The target is a stress-response A/B barrel domain-containing protein from bacteria.

Target sequence: MLDHYVMFKLKAEYKKDLGEIVKQLKQLQKDVPAIKYSEVLVDQLHGPNSFDVMFHIRVANKETFKKDYMLHPKHIPVQKYIEARVCGIADIDVES

Starting nanobody binder, numbered sequentially along the chain: EVQLVESGGGLVQAGGFLRLSCELRGSTFSNYIMAWFRQAPGKEREFVAGMFPDGSTTEFVKGRFTISRDNAKSTVYLQMSSLKPEDTAIYFCARFKFNGYTPSSIFDIYWGRGTQVTVSS

Structure prediction before any mutation:
């Protein structure tokens, strides 16, 4: 299994779009069959080192991540929407 | 200069078949994903099928569309079956590199001009 964790920090002018980002991230579980498990976490402390949202997905392996998740026609527009609105991105990927 | 030349589009009745062709000129398949995208009226261009450098494929139209290639002809195909009116779109061939590890993972992309597929009910 591959676990992909990604955190986003929104630009100040786009903080109002957090709800829509969460909605779109949650919808990916329904739209992308390769996702076996997903989780959307919203930051609640808002510290100087805090990001705004974390997205976690579990897929079968690295190839499934590349071929069936990253290139999925429902994922690509979500990625573009988020990328236009963030000032920071961090991720970690763990295969077990 | 890299060029992608699509052909094979047209008007077809629902339930029908088409095979789209894309000739790659000025490049090889090595280290590139060859892919088909489509853009329906009023919609964004969406990924349909791709072939990775190792010859493996990914296809997103539930068993109805199959990507293949002929290395001798430098040509990539999209075999379309059981066509539906919702498949009506301009189909674009693309050649790109794919990082796979970053959010913006598609780069070094070249597009064909597209070929129209119209599926009547």

Every structure and binding outcome here is computed, not measured.

## Round 1

In the binder, Thr58 hydrogen-bonds to target Lys67 and Asp68, Phe98 rests against target Lys66, Met70 and Leu71, and Pro103 meets target Gln79, Glu83 and Ile89. What is the verdict on T58H+F98K+P103H?

Result: Predicted to be strongly detrimental. The variant cannot be placed reliably, so its contacts are unknown. A lysine may be unwelcome beside hydrophobic residues and the target's own Lys66.

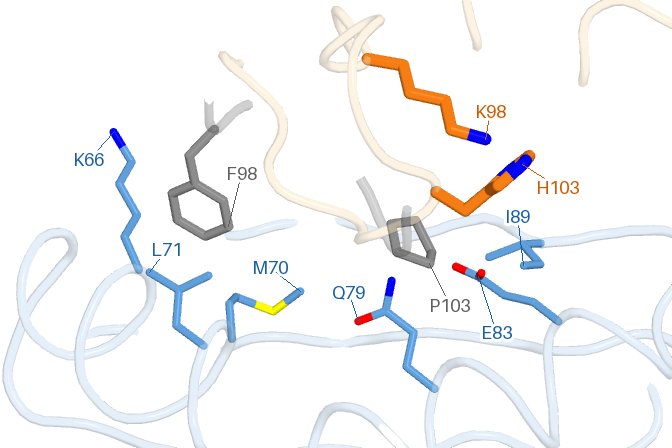
P103H and F98K near target Lys66, Met70, Leu71 and Gln79, with old side chains gray, new ones orange and target residues blue. Dashes in these pictures mark polar contacts in a single prediction; some don't hold up in repeat predictions, and the text doesn't count them.

## Round 2

T58Y+F98I+P103Q replaces the same binder residues, in the CDR2 and CDR3 loops. What does it do to binding?

Result: It greatly weakens predicted binding, so the starting sequence remains the working design. Again no dependable pose emerges. Both attempts enlarge position 58 and remove the rings at 98 and 103, any of which might spoil the fit.

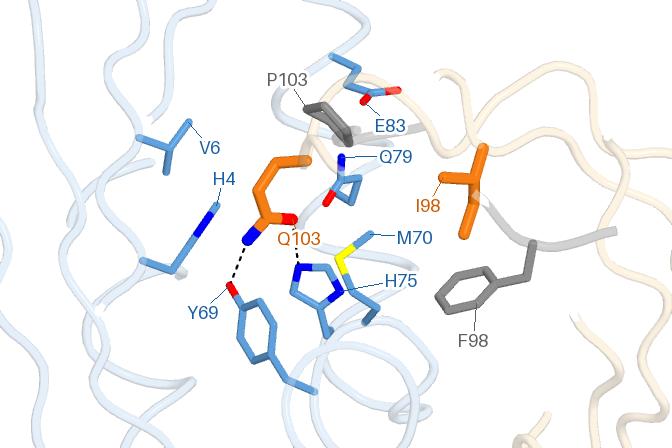
P103Q and F98I near target Met70, Gln79 and Glu83.

## Round 3

Binder Phe98 still contacts target Lys66, Met70 and Leu71, Ser104 hydrogen-bonds to target Glu83, and Phe107 has no stable partner. What is the net effect of F98Y+S104I+F107L?

Result: A predicted gain, and this becomes the working design. Tyr98 keeps only target Met70. Ile104 lies against target Met70 and Leu71, its backbone bonding to Gln79, while Leu107's backbone bonds to target Glu83. Elsewhere, binder Ile33 and Phe37 gain contacts, and Thr58 loses target Asp68. Covering hydrophobic surface with isoleucine may help, though no substitution is isolated.

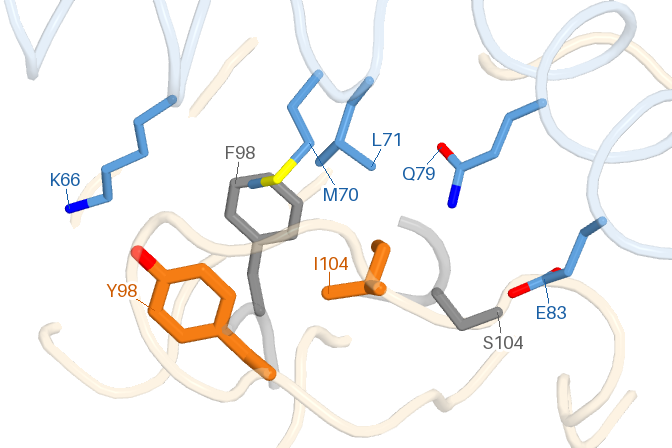
S104I and F98Y near target Met70, Leu71, Gln79 and Glu83.

## Round 4

Binder Ser56 hydrogen-bonds to target Lys66, and Phe96 leans on target Leu71. Is binding preserved in S56D+F96L?

Result: Preserved and improved in the prediction, so both substitutions carry forward. Asp56 forms salt bridges with target Lys66 and Lys67. That attraction plausibly outweighs its closeness to negative target Glu63, Leu96's faint contact with Leu71, and binder Tyr101's loss of target Phe65 and Lys66.

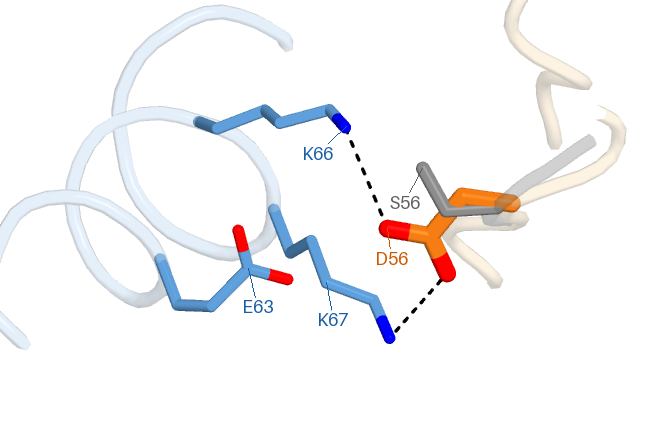
S56D near target Glu63, Lys66 and Lys67.

## Round 5

Binder Thr57 grazes target Lys67, Thr58 hydrogen-bonds to that lysine's backbone, and Leu107 engages target Glu83. What is the verdict on T57V+T58V+L107R?

Result: Detrimental, as modelled. Val57 and Arg107 keep their predecessors' contacts, but Val58 lacks the hydroxyl for the hydrogen bond, and binder Tyr98 loses target Met70. Arginine might also sit poorly near target Lys80; the contacts do not settle the cause.

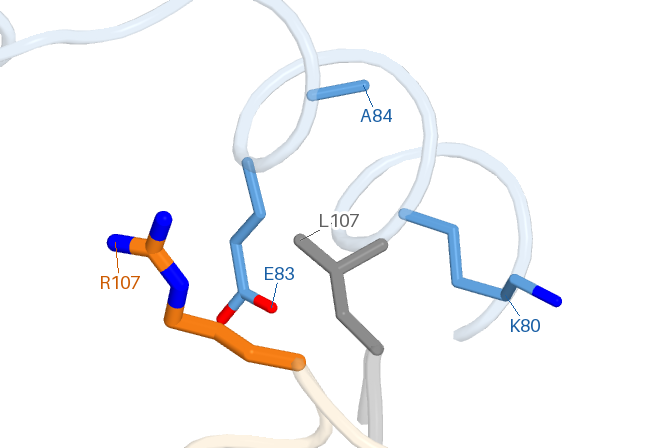
L107R near target Lys80, Glu83 and Ala84.

## Round 6

Binder Phe52 covers target Lys66 and Met70, while Thr58 holds target Lys67. What does F52E+T58L do to binding?

Result: It sharply weakens predicted binding, leaving no trustworthy pose. Despite the nearby lysines, glutamate probably cannot replace an aromatic ring's packing, and leucine may crowd position 58.

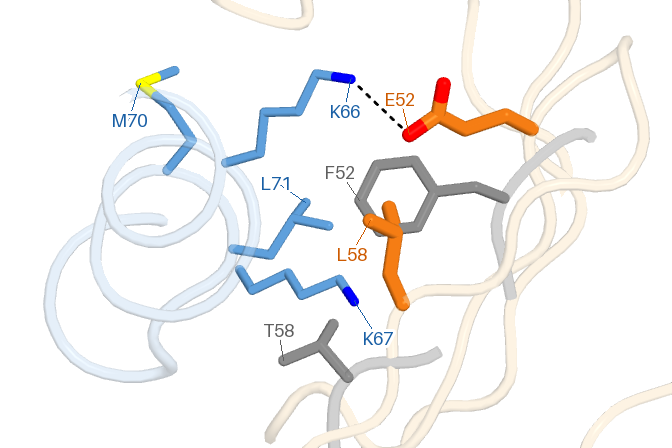
F52E and T58L near target Lys66, Lys67, Met70 and Leu71.

## Round 7

Binder Phe52, Thr102 and Ile104 all touch target Met70, and Ile104's backbone bonds to target Gln79. What is the net effect of F52Y+T102H+I104D?

Result: A net loss in computed binding. Tyr52 hydrogen-bonds to target Lys66's backbone and His102 retains Met70, but Asp104 makes no lasting contact. Putting a charge against this hydrophobic patch is a likely cost.

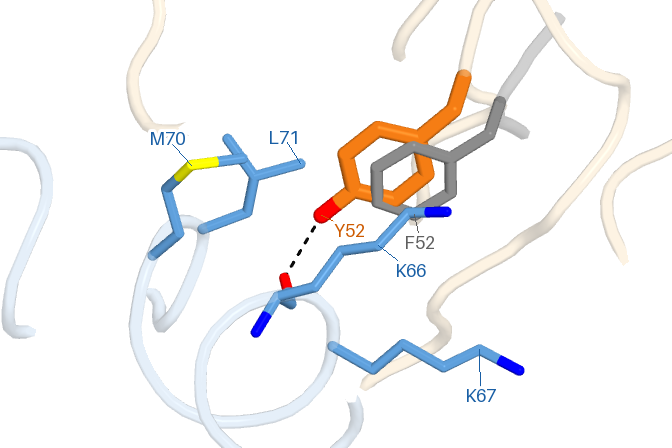
F52Y near target Lys66, Lys67, Met70 and Leu71.

## Round 8

Binder Asp54 forms a salt bridge with target Lys66, Tyr98 meets target Met70, and Thr102 meets target Phe65 and Met70. Is binding preserved in D54W+Y98Q+T102W?

Result: No, it is predicted to fall steeply. The pose is uncertain, but losing a charge pair while accommodating bulky tryptophans could be responsible.

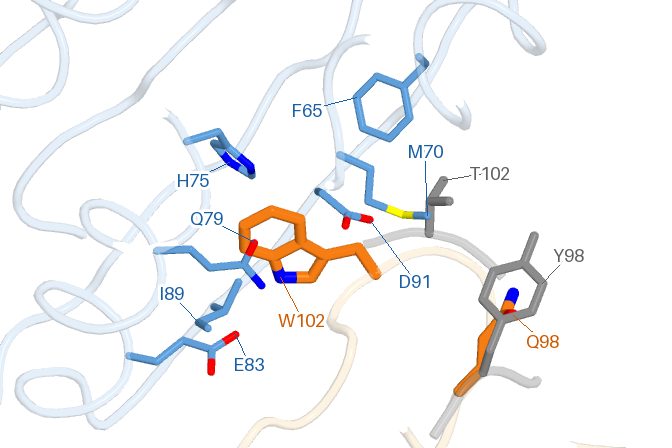
T102W and Y98Q, laid onto the earlier design's pose, near target Phe65, Met70 and Gln79.

## Round 9

Binder Asp56 pairs with target Lys66 and Lys67, Ser105 hydrogen-bonds to target Glu83, and Ile106 nestles against target Ile76, Gln79 and Lys80. What is the verdict on D56Y+S105E+I106T?

Result: Highly detrimental by prediction, with no reliable placement. Tyrosine cannot form the salt bridges, and Glu105 may repel target Glu83.

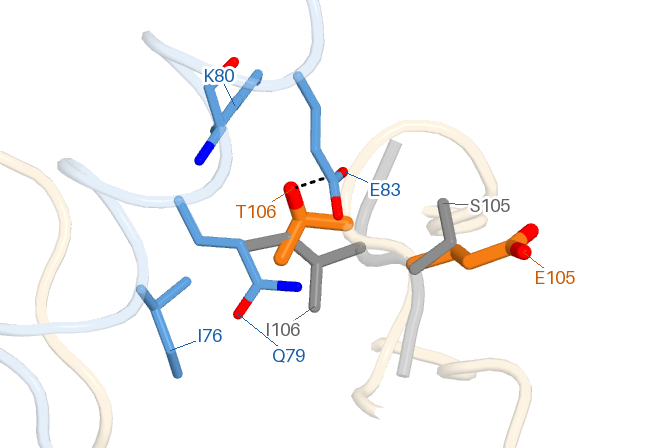
I106T and S105E near target Ile76, Gln79, Lys80 and Glu83.

## Round 10

Binder Phe52 contacts target Lys66 and Met70, Thr57 brushes target Lys67, and Ile106's backbone bonds to target Glu83. What does F52Y+T57Y+I106P do to binding?

Result: It weakens modelled binding. Tyr52 and Tyr57 add hydrogen bonds to target Lys66 and Lys67. Pro106 keeps its packing but, lacking a backbone NH, loses the Glu83 bond. Its rigid ring may also strain the loop.

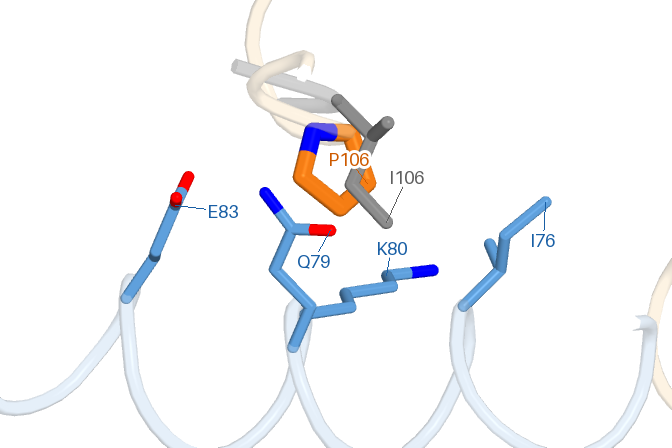
I106P near target Ile76, Gln79, Lys80 and Glu83.

## Round 11

Binder Thr58 bonds to target Lys67, Tyr101 has no persistent contact, and Ile106 engages target Ile76, Gln79, Lys80 and Glu83. What is the net effect of T58A+Y101T+I106K?

Result: A predicted gain, giving a new working design. Ala58 still touches Lys67 without the hydrogen bond, Thr101 stays free, and Lys106 only skims target Gln79 and Glu83. The benefit may be indirect: binder Leu107 takes over target Ile76 and Gln79, Pro103 reaches target Phe65, and Asp56 no longer sits close to target Glu63.

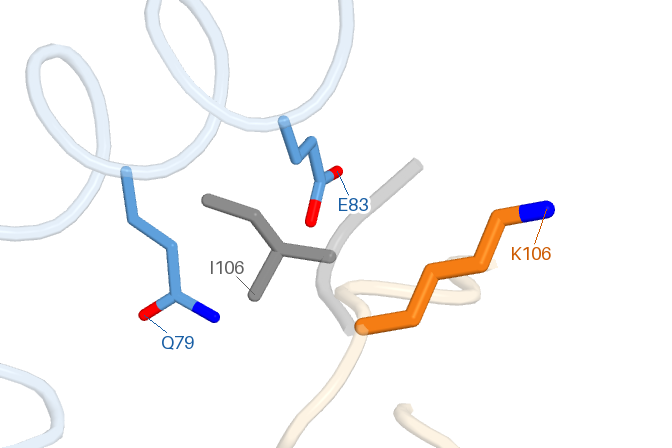
I106K near target Gln79 and Glu83, with the old binder laid onto the new pose.

## Round 12

Binder Pro103 sits against target His4 and Phe65, whereas Asn31 and Gly100 have no regular partners. Is binding preserved in N31K+G100P+P103G?

Result: No, predicted binding is much reduced. None of the new residues holds onto the target, and binder Ile104 loses its bond to target Gln79. Exchanging rigid proline and flexible glycine probably reshapes CDR3.

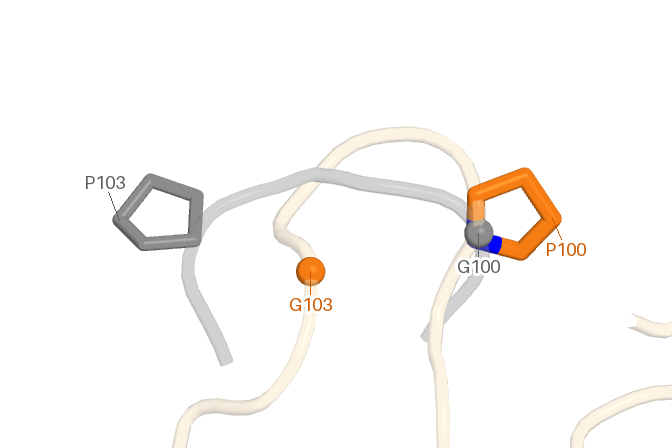
P103G and G100P, with the old binder laid onto the new pose.

## Round 13

Binder Phe52 spans target Lys66, Met70 and Leu71, Asp54 pairs with Lys66, and Leu107 covers target Ile76, Gln79 and Lys80. What is the verdict on F52Y+D54Y+L107S?

Result: Predicted to be severely detrimental. No convincing pose is found, perhaps because a salt bridge and a hydrophobic anchor disappear together.

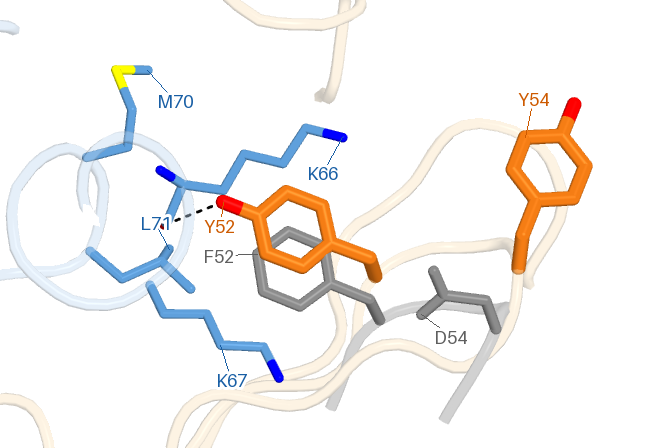
F52Y and D54Y near target Lys66, Lys67, Met70 and Leu71.

## Round 14

Binder Thr102 touches target Phe65, Lys66 and Met70, Pro103 touches target His4 and Phe65, and Lys106 grazes target Gln79 and Glu83. What does T102G+P103G+K106I do to binding?

Result: It greatly weakens computed binding. Ile106 recovers its earlier contacts, but the glycines scarcely reach the target, and binder Phe37 and Leu107 lose target Ile76. Adjacent glycines likely cost both packing and loop stiffness.

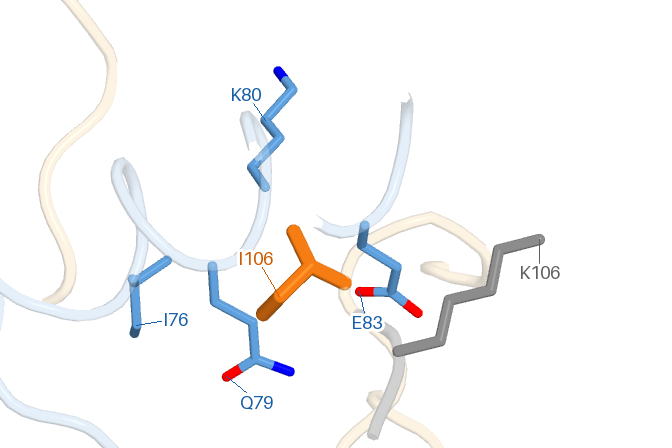
K106I near target Ile76, Gln79, Lys80 and Glu83, with the old binder laid onto the new pose.

## Round 15

Binder Ile33 contacts target Leu71, and Ser105 lightly brushes target Gln79, Glu83 and Ile89. What is the net effect of I33L+S105L?

Result: A large predicted loss. Leu33 keeps Leu71, and Leu105 settles against target Ile76, Gln79 and Lys80. However, the pose shifts, separating binder Phe37, Phe52 and Pro103 from target Ile76, Met70 and Phe65, respectively. The local gain seems to come at the expense of the wider fit.

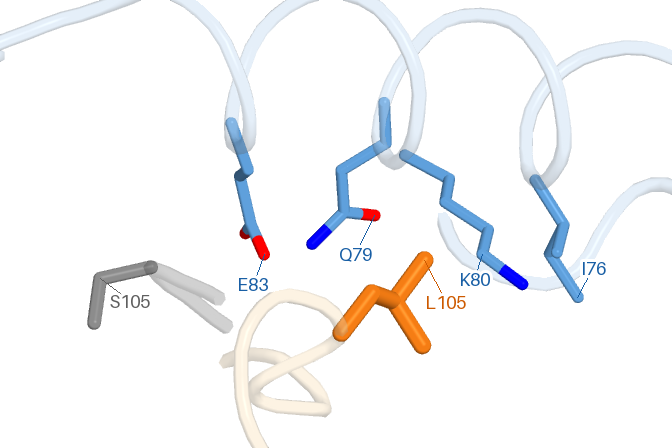
S105L near target Ile76, Gln79, Lys80 and Glu83, with the old binder laid onto the new pose.

## Round 16

Binder Phe29 has no consistent contact, while Thr102 lies against target Phe65, Lys66 and Met70. Is binding preserved in F29I+T102D?

Result: No, it is expected to drop. Neither new residue engages the target, and binder Pro103 and Ile104 lose target Phe65 and Met70, respectively. Aspartate is probably ill suited to this largely nonpolar surface.

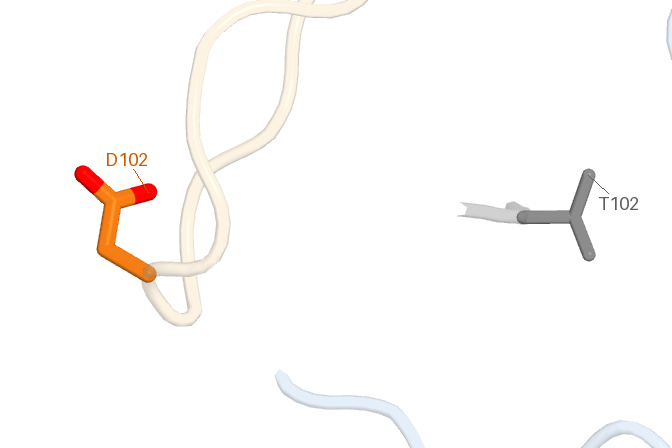
T102D, with the old binder laid onto the new pose.

## Round 17

Binder Thr57 skims target Lys67, Pro103 rests on target His4 and Phe65, and Lys106 just reaches target Gln79 and Glu83. What is the verdict on T57S+P103G+K106I?

Result: Strongly detrimental in the prediction. Ser57 changes little and Ile106 regains its packing, but Gly103 disengages and binder Leu107 loses target Ile76, Gln79 and Lys80. Every variant lacking Pro103 fares far worse, suggesting that it supports the loop, although it is never changed alone.

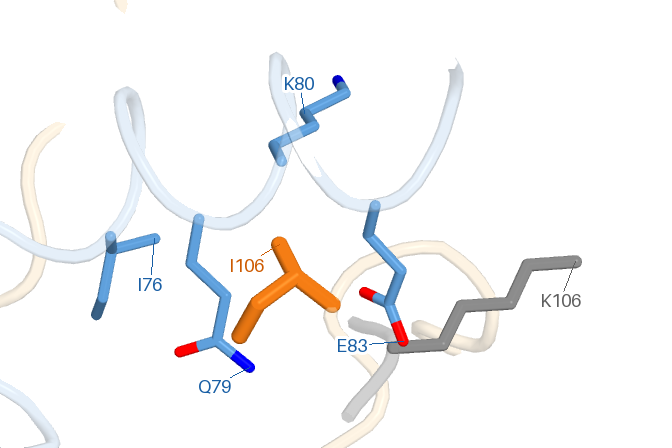
K106I near target Ile76, Gln79, Lys80 and Glu83, with the old binder laid onto the new pose.

## What the predictions favor

The best design comes from round 11 and carries S56D+T58A+F96L+F98Y+Y101T+S104I+I106K+F107L. It is predicted to bind far better than the start, with a confidently modelled interface.

Final sequence: EVQLVESGGGLVQAGGFLRLSCELRGSTFSNYIMAWFRQAPGKEREFVAGMFPDGDTAEFVKGRFTISRDNAKSTVYLQMSSLKPEDTAIYFCARLKYNGTTPISKLDIYWGRGTQVTVSS

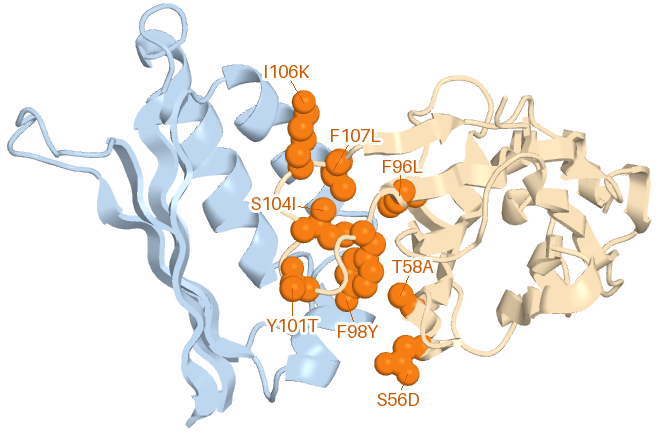
The final complex, with the target pale blue, the binder pale orange and side chains that differ from the start as orange spheres.

The predictions favor hydrophobic cover for target Met70, Leu71, Pro73 and Ile76, supplied by binder Ile33, Phe52 and Ile104 and by framework Phe37, Phe47 and Phe60. Beside this patch, they favor acidic binder residues at 54 and 56 facing target Lys66, and a small side chain at 58 against target Lys67.

In CDR3, the preferred arrangement places uncharged Thr102 and rigid Pro103 against target Phe65, and Leu107 against target Ile76, Gln79 and Lys80. The backbones of binder residues 104 and 107 hydrogen-bond to target Gln79 and Glu83.

Because substitutions come in groups, the cautions are inferences. In the binder, the predictions argue against acids at 52, 102, 104 or 105, aromatic replacements for Asp54 or Asp56, any loss of Pro103, and extra hydrophobic bulk at 105 or 106 that gains contacts while displacing others.